Biochemist: Which surface of the target, a DUF1330 domain-containing protein from an Actinomycetes bacterium, does this 69-residue minibinder cover?

The target is: MSPMPLPSVHLRPQRIAARCRRGVTMAFMEPTEDQIKEVMAGPEGPVVMVNLLRYKRDDAGNMTGFESYQKYSEAVTPILIGVGGEFVSVGRVDSVVIGDHQWDTVLLIKYPSREAFLGMITSEEYLAIHHLRADALEDSGLIATTPDTFI

The starting binder is: SDDDEFEVALNIYTYADGSVKVELEVDEEDEDEDAPRSVVYVKSPDGKYVNGFLFKKNGRLLGVFEVKL

A model of the two together, with the target as the first chain:
């Protein structure tokens, strides 16, 4: 009778030289290790990602980043749909009633899982176009939420 | 361009239950603060890829990867 191998023992080891892309240029904060770990530790099942967007402006105050974001949106939409994502809500911000941060758009996107979201934003297909987002935005927030019916 | 890219060595373990484990090879003698120190990863929902994030010692993002299984 042979003992069962420990669960940590692999069946098919592979050593791979992985080609990596550096993080995005930041007009906004990149995720930290702790933030990504918190997303991964979240509930199984659907996630609604809350996107808070502030577009770049020129010296005259024109919202030049909005046009750039439209280019990003056009490019990312088929990728988002491909991982099962769907748009939930888009709101143009009229005013911030309480708080210090200024936003132009609030955009809610539902993904079938946190893995689908994380897989999308690290995929080669997404990385080929992600610069369009950085080109458009002065700042952003990205918040993971679970749909909830309480109150 | 080429300034956007770099390579790391990963050890990928595949288990009979379909789960994966990824280990980043870290040179502990490398004192470069910008060297990769840790990895956080997921298996893609279709099971074809491992997608991951690489971090520096200070917890800031260094880069990302997608590896076909």
């Amino acid at each position: 009778m042979s003992p069962m191998p420990l669960p940590s023992v692999h069946l098919r080891p592979q050593r791979i030289a992985a080609r990596c892309r550096r993080g995005v240029t930041m007009a906004f904060m990149e995720p930290t290790e702790d933030q990504i770990k918190e997303v991964m530790a979240g509930p199984e099942g659907p996630v609604v990602m809350v996107n808070l967007l502030r577009y770049k402006r020129d010296d005259a105050g024109n919202m030049t980043g909005f046009e750039s974001y439209q280019k990003y949106s056009e490019a990312v939409t088929p990728i988002l749909i491909g991982v099962g994502g769907e748009f939930v809500s888009v709101g143009r911000v009229d005013s911030v009633v309480i708080g210090d941060h200024q936003w132009d758009t609030v955009l809610l996107i539902k993904y079938p899982s946190r893995e689908a979201f994380l897989g999308m934003i690290t995929s080669e297909e997404y990385l080929a176009i992600h610069h369009l987002r950085a080109d458009a935005l002065e700042d952003s927030g990205l918040i993971a939420t679970t749909p909830d019916t309480f109150i | 361009s080429d300034d956007d890219e770099f390579e790391v060595a990963l050890n990928i373990y595949t288990y009979a239950d379909g789960s994966v484990k990824v280990e980043l090879e870290v040179d502990e003698e490398d004192e470069d603060e910008d060297a990769p120190r840790s990895v956080v990863y997921v298996k893609s929902p279709d099971g074809k890829y491992v997608n991951g994030f690489l971090f520096k010692k200070n917890g800031r993002l260094l880069g990302v990867f997608e590896v076909k299984l």

Structural biologist: It covers an extended strand and neighboring helices. The binder's first strand pairs, backbone to backbone, along target Q14 to C20, while its third and fourth strands lay side chains against a helical patch including target I36, M40, L118 and I121. These structures and all binding outcomes are computed, not measured. Each candidate is compared with the baseline, the best design so far.

Biochemist: What's the binding verdict on L10->Q/F65->E?

Structural biologist: Unfavorable: weaker predicted binding. Binder L10 touches target A18 and makes a backbone hydrogen bond to I16, which glutamine loses. Binder position 65 shifts from target C20 to I16 and A18, and nearby strand pairing rearranges. Polar side chains may suit this nonpolar patch poorly.

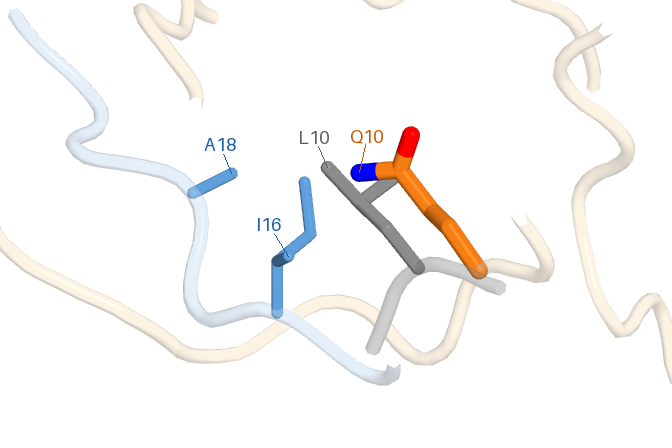
Binder L10->Q beside target I16 and A18, with the old side chain gray, the new one orange and target residues blue. These views use one predicted model apiece and draw its polar contacts as dashes; a bond that most other predictions lack is treated as absent in the text.

Biochemist: What happens to binding if we go with D4->Y/E5->W?

Structural biologist: It's predicted to be roughly unchanged. Binder Y4 keeps the backbone bond to target R22 and also leans against that residue. Binder W5 lies along target R19, C20 and R21, giving up glutamate's salt bridges. Added packing may offset them, or they may matter little.

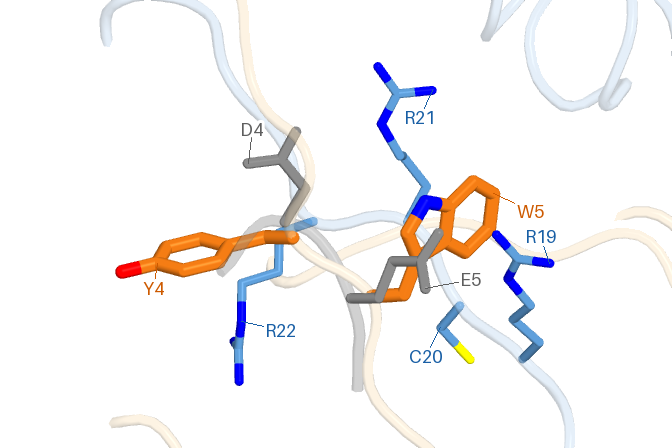
Binder D4->Y/E5->W with target R19, C20, R21 and R22.

Biochemist: Does A9->I/Y41->F hurt or help binding?

Structural biologist: Neither, in the predictions. Binder A9 only grazes target I16, whereas isoleucine reaches R15 and A17. Binder position 41 hardly meets target M40 with either ring. New contacts need not mean a better candidate.

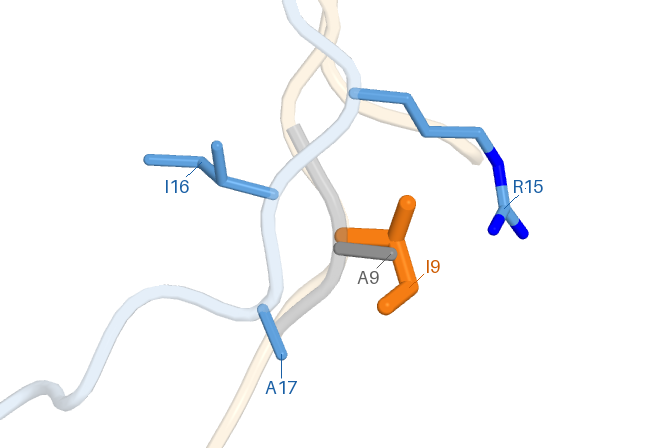
Binder A9->I next to target R15, I16 and A17.

Biochemist: Were the binder to carry E5->K/E7->Q, how would it fare?

Structural biologist: Likely on par with the baseline. Binder K5 loses the salt bridges to target R19 and R21 and puts a positive charge near R21, while position 7 still only skims the target strand. Tolerating a charge reversal suggests that those bridges contribute little.

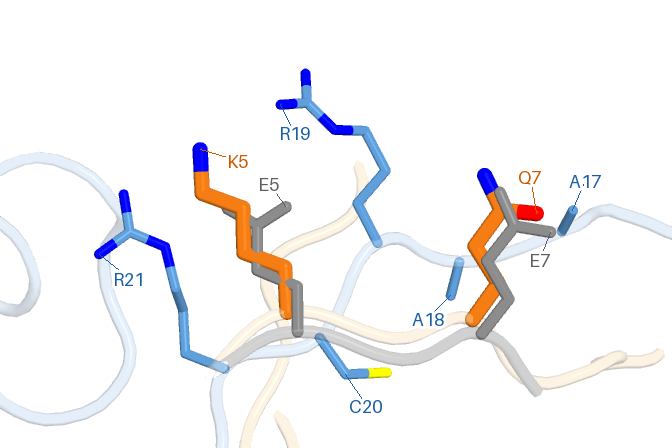
Binder E5->K/E7->Q along target A17 through R21.

Biochemist: Would A9->P/S38->A be preferred over the baseline?

Structural biologist: No; neither is predicted to bind better. Binder P9, like alanine, makes only glancing contact with the target strand, and A38 drops serine's hydrogen bond to target E33. That bond appears dispensable, and proline, often disruptive in strands, seems tolerated here.

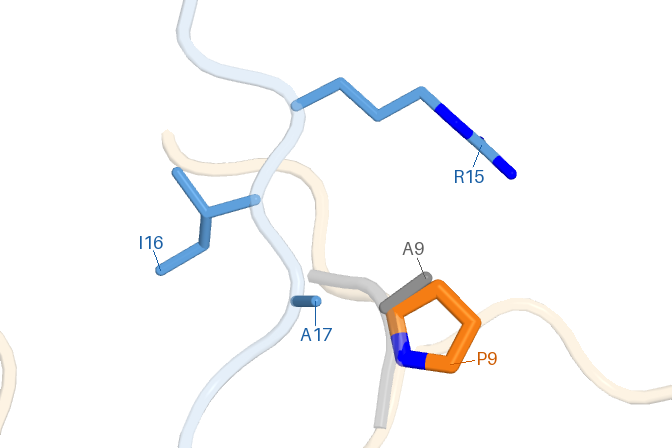
Binder A9->P near target R15, I16 and A17.

Biochemist: What's the verdict on F55->R/F65->L?

Structural biologist: Unfavorable: much weaker predicted binding. In the baseline, binder F55 rests on target T32, E33 and I36, and binder F65 on target C20. The candidate cannot be placed reliably, so its new contacts are unknown. Losing aromatic packing is a plausible cause, but neither mutation is isolated.

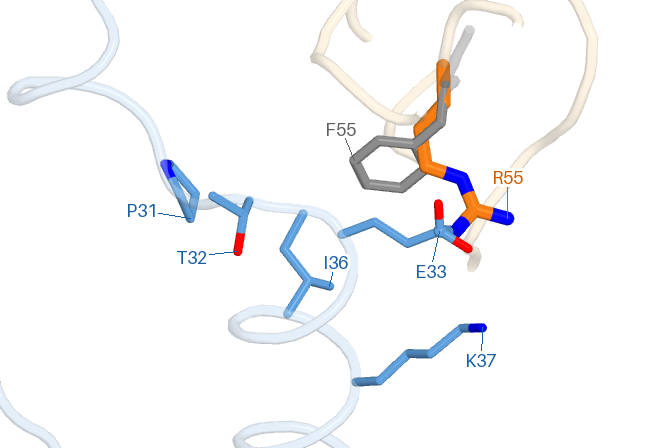
Binder F55->R with target P31, T32, E33, I36 and K37.

Biochemist: What happens with Y15->F/E66->N?

Structural biologist: Predicted binding gets far weaker. The binder's ring at 15 moves from target S8, V9 and H10 to V9 and L11. Binder N66 still touches target S123 but loses glutamate's hydrogen bond to the E124 backbone. An acid often suits the exposed amides at a helix start, so that loss may matter, though either mutation could be responsible.

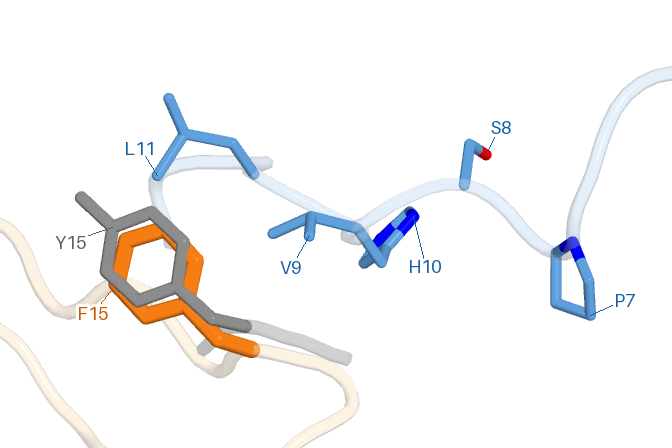
Binder Y15->F beside target P7 through L11.

Biochemist: Say whether E5->M/F65->E hurts or helps.

Structural biologist: It hurts predicted binding badly. Binder M5 trades salt bridges for packing along target R19 to R21, and binder E65 stays against target C20. Since other replacements at 5 are tolerated, the likelier problem is a charge where phenylalanine covered that cysteine.

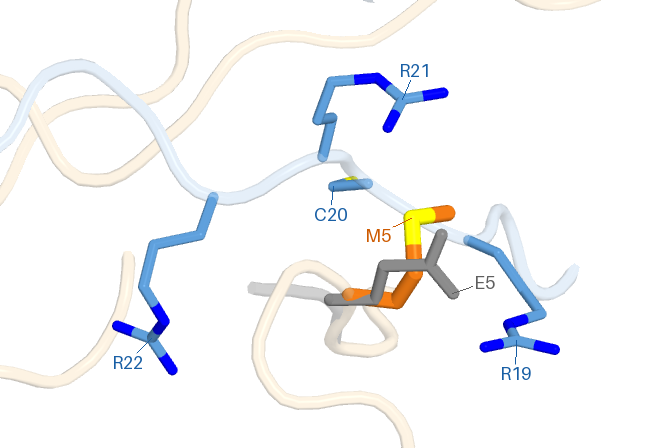
Binder E5->M with target R19 through R22.

Biochemist: How would a binder carrying L10->F/N51->D fare?

Structural biologist: Likely far worse than the baseline. Binder F10 keeps leucine's contacts and adds target C20, while binder D51 retains target G119 and the hydrogen bond to T122. These local contacts don't explain the drop. Elsewhere, the losses include binder E66's bond to the target E124 backbone.

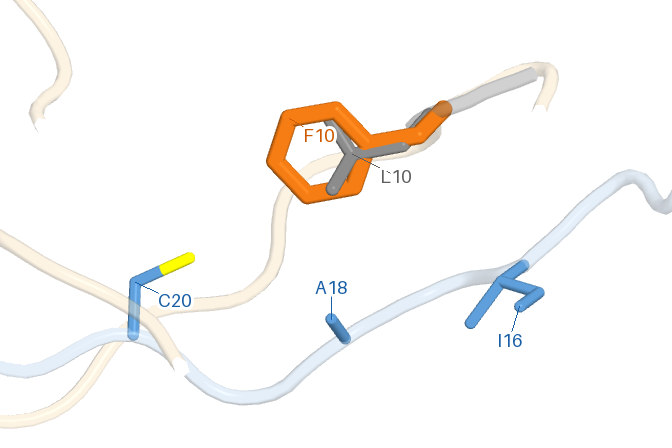
Binder L10->F near target I16, A18 and C20.

Biochemist: Would Y41->F/F65->Y be preferred for engaging the target?

Structural biologist: No, the baseline is predicted to bind better. Binder position 41 remains marginal, and Y65 touches target A18 as well as C20, while a salt bridge and some helical contacts disappear elsewhere. Y41->F is tolerated in the earlier pairing, so the hydroxyl at 65 may be unwelcome in this nonpolar spot.

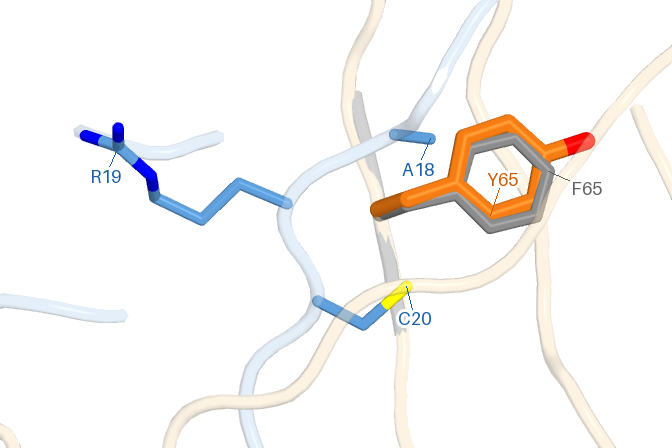
Binder F65->Y beside target A18, R19 and C20.

Biochemist: What's the binding verdict on F53->Y/E66->K?

Structural biologist: Unfavorable: far weaker computed binding. The binder's ring at 53 keeps target I36, I121 and T122 but exchanges L118 for P31. Binder K66 has no lasting contact, forfeiting target S123 and the E124 backbone bond. A hydroxyl in a hydrophobic patch and a reversed charge could each contribute.

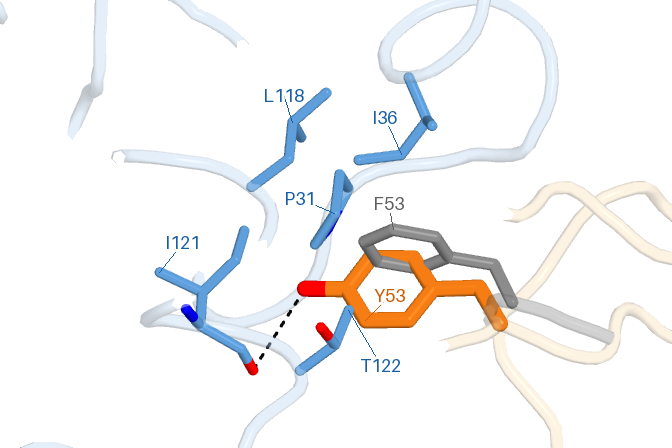
Binder F53->Y among target P31, I36, L118, I121 and T122.

Biochemist: What happens to binding if we go with L61->F/L62->A?

Structural biologist: It's predicted to improve, and this candidate replaces the starting design as the baseline. Binder L61 touches target E30, whereas phenylalanine spans R22, E30 and P31. Binder A62 loses a backbone bond to target G23, and binder F53 gains target P31. The broader ring may fit these loops better, perhaps helped by a smaller neighbor, but the credit belongs to the pair.

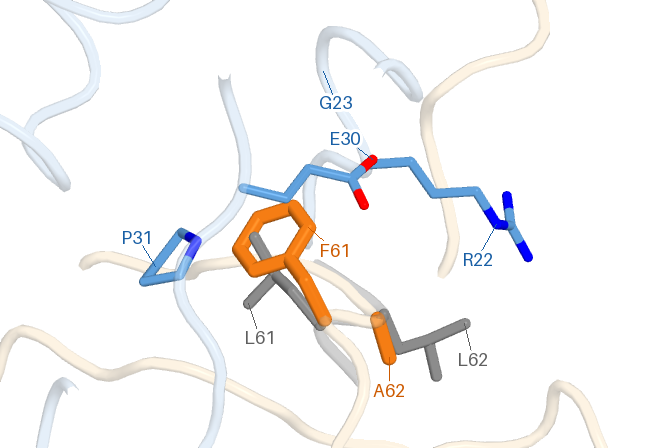
Binder L61->F/L62->A with target R22, G23, E30 and P31.

Biochemist: Does L10->D/F55->L hurt or help?

Structural biologist: It hurts greatly in the predictions, leaving no trustworthy bound arrangement. In the baseline, binder L10 pairs with target I16 and touches A18, while binder F55 covers target T32, E33 and I36. Aspartate is charged and a poor strand former, and leucine offers less surface than phenylalanine, so both regions could suffer.

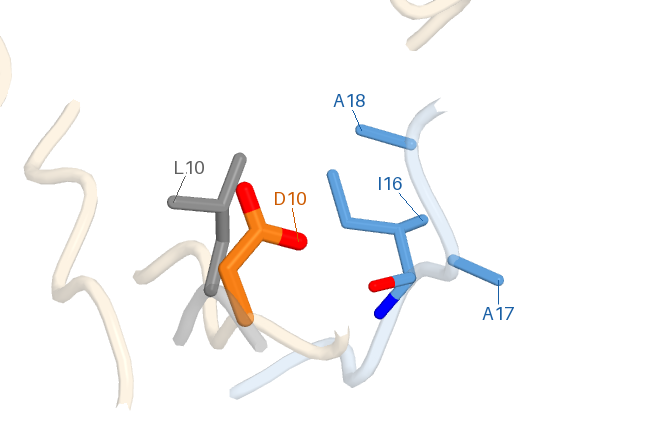
Binder L10->D with target I16, A17 and A18.

Biochemist: Were the binder to carry E5->S/Y13->V, how would it compare?

Structural biologist: Likely on par with the baseline. Binder S5 touches target R19 instead of forming a salt bridge with R21. Binder V13 keeps tyrosine's contact with target P13 and adds L11. Again, the acid at 5 looks optional.

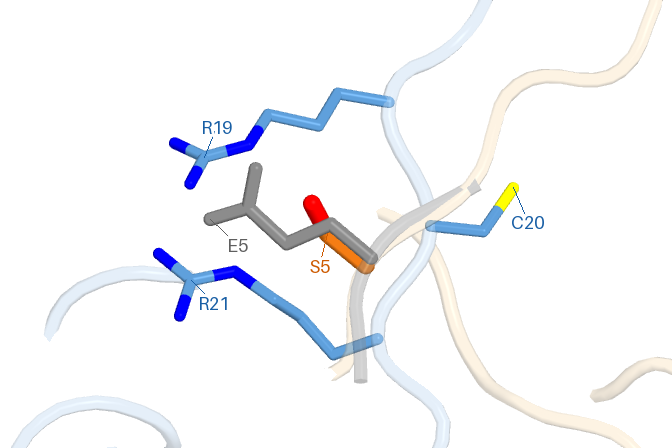
Binder E5->S next to target R19, C20 and R21.

Biochemist: Would E7->W/A9->I be preferred over the baseline?

Structural biologist: Yes, it's predicted to bind better and becomes the baseline. Both binder positions scarcely reach the target beforehand. Now W7 lies across target A17, A18 and R19, and I9 meets target R15 and A17, although binder E5's salt bridge to target R21 goes. Large side chains can cover a small alanine and the nonpolar stems of arginines. A9->I brings no gain alongside Y41->F, suggesting that tryptophan or the combination matters, but E7->W never appears alone.

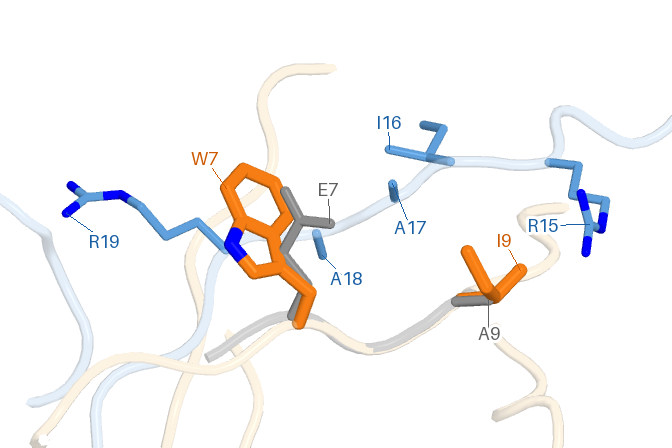
Binder E7->W/A9->I along target R15 through R19.

Biochemist: What's the verdict on E5->D/V64->T?

Structural biologist: Unfavorable: weaker predicted binding. Binder D5 keeps the salt bridge to target R19 and adds R21. Binder T64 retains the backbone bond to target R21 and contact with T122, but loses valine's contact with L127. Binder F65 also leaves target C20. The added charge pairing apparently cannot make up for lost packing.

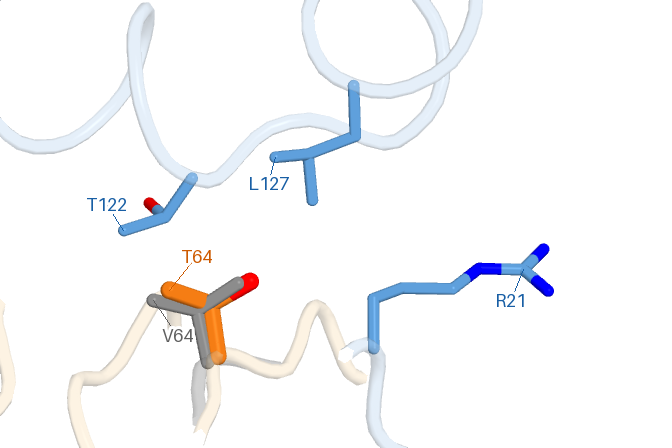
Binder V64->T beside target R21, T122 and L127.

Biochemist: What happens with D2->N/V64->T?

Structural biologist: Predicted binding gets weaker. Binder position 2 has no persistent target contact either way. Binder T64 again loses target L127, and binder F65 again loses target C20. The repetition points to V64->T, probably because a hydroxyl replaces a methyl group at a hydrophobic contact.

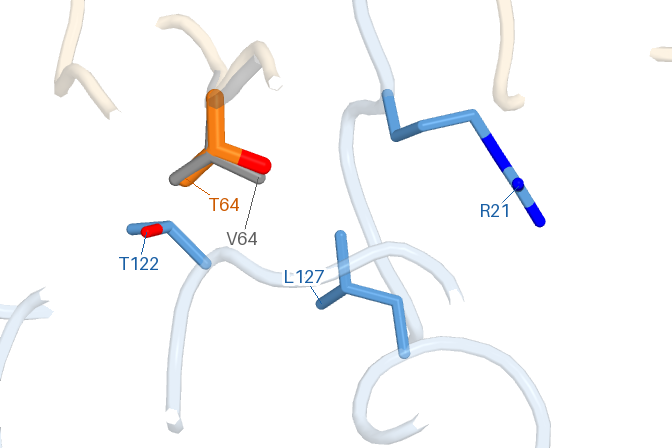
Binder V64->T with target R21, T122 and L127.

Biochemist: Which design comes out best overall?

Structural biologist: The one carrying E7->W/A9->I/L61->F/L62->A. It is predicted to bind better than the start, with a confidently modelled interface.

Its sequence is: SDDDEFWVILNIYTYADGSVKVELEVDEEDEDEDAPRSVVYVKSPDGKYVNGFLFKKNGRFAGVFEVKL

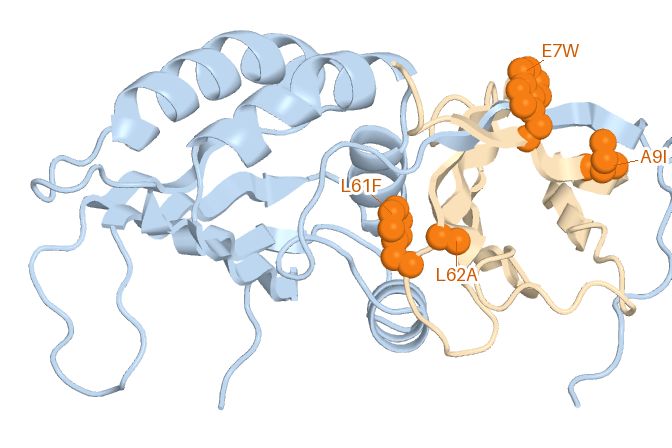
The whole final complex, with the target pale blue, the binder pale orange and side chains that differ from the start as orange spheres.

Biochemist: So what does this target want from a binder?

Structural biologist: The predictions favor backbone pairing with the target strand through binder F6, V8, L10 and I12, with large nonpolar side chains, W7 and I9 together, covering target R15 to R19. Binder V40, V42, F53 and F55 supply hydrophobic packing on the helices, and aromatic F61 paired with small A62 suits the loops around target P31. They also favor keeping binder V64 against target L127, binder F65 against target C20, and acidic binder E66 at the target E124 backbone.

Binder position 5 tolerates varied side chains, and its salt bridges seem to buy little. The predictions argue against polar or bulkier replacements at binder 10, polar ones at 64 and 65, and disturbing F53, F55 or E66. Y15->F and N51->D also warrant caution. Because the mutations come in pairs, each single-position preference remains an inference.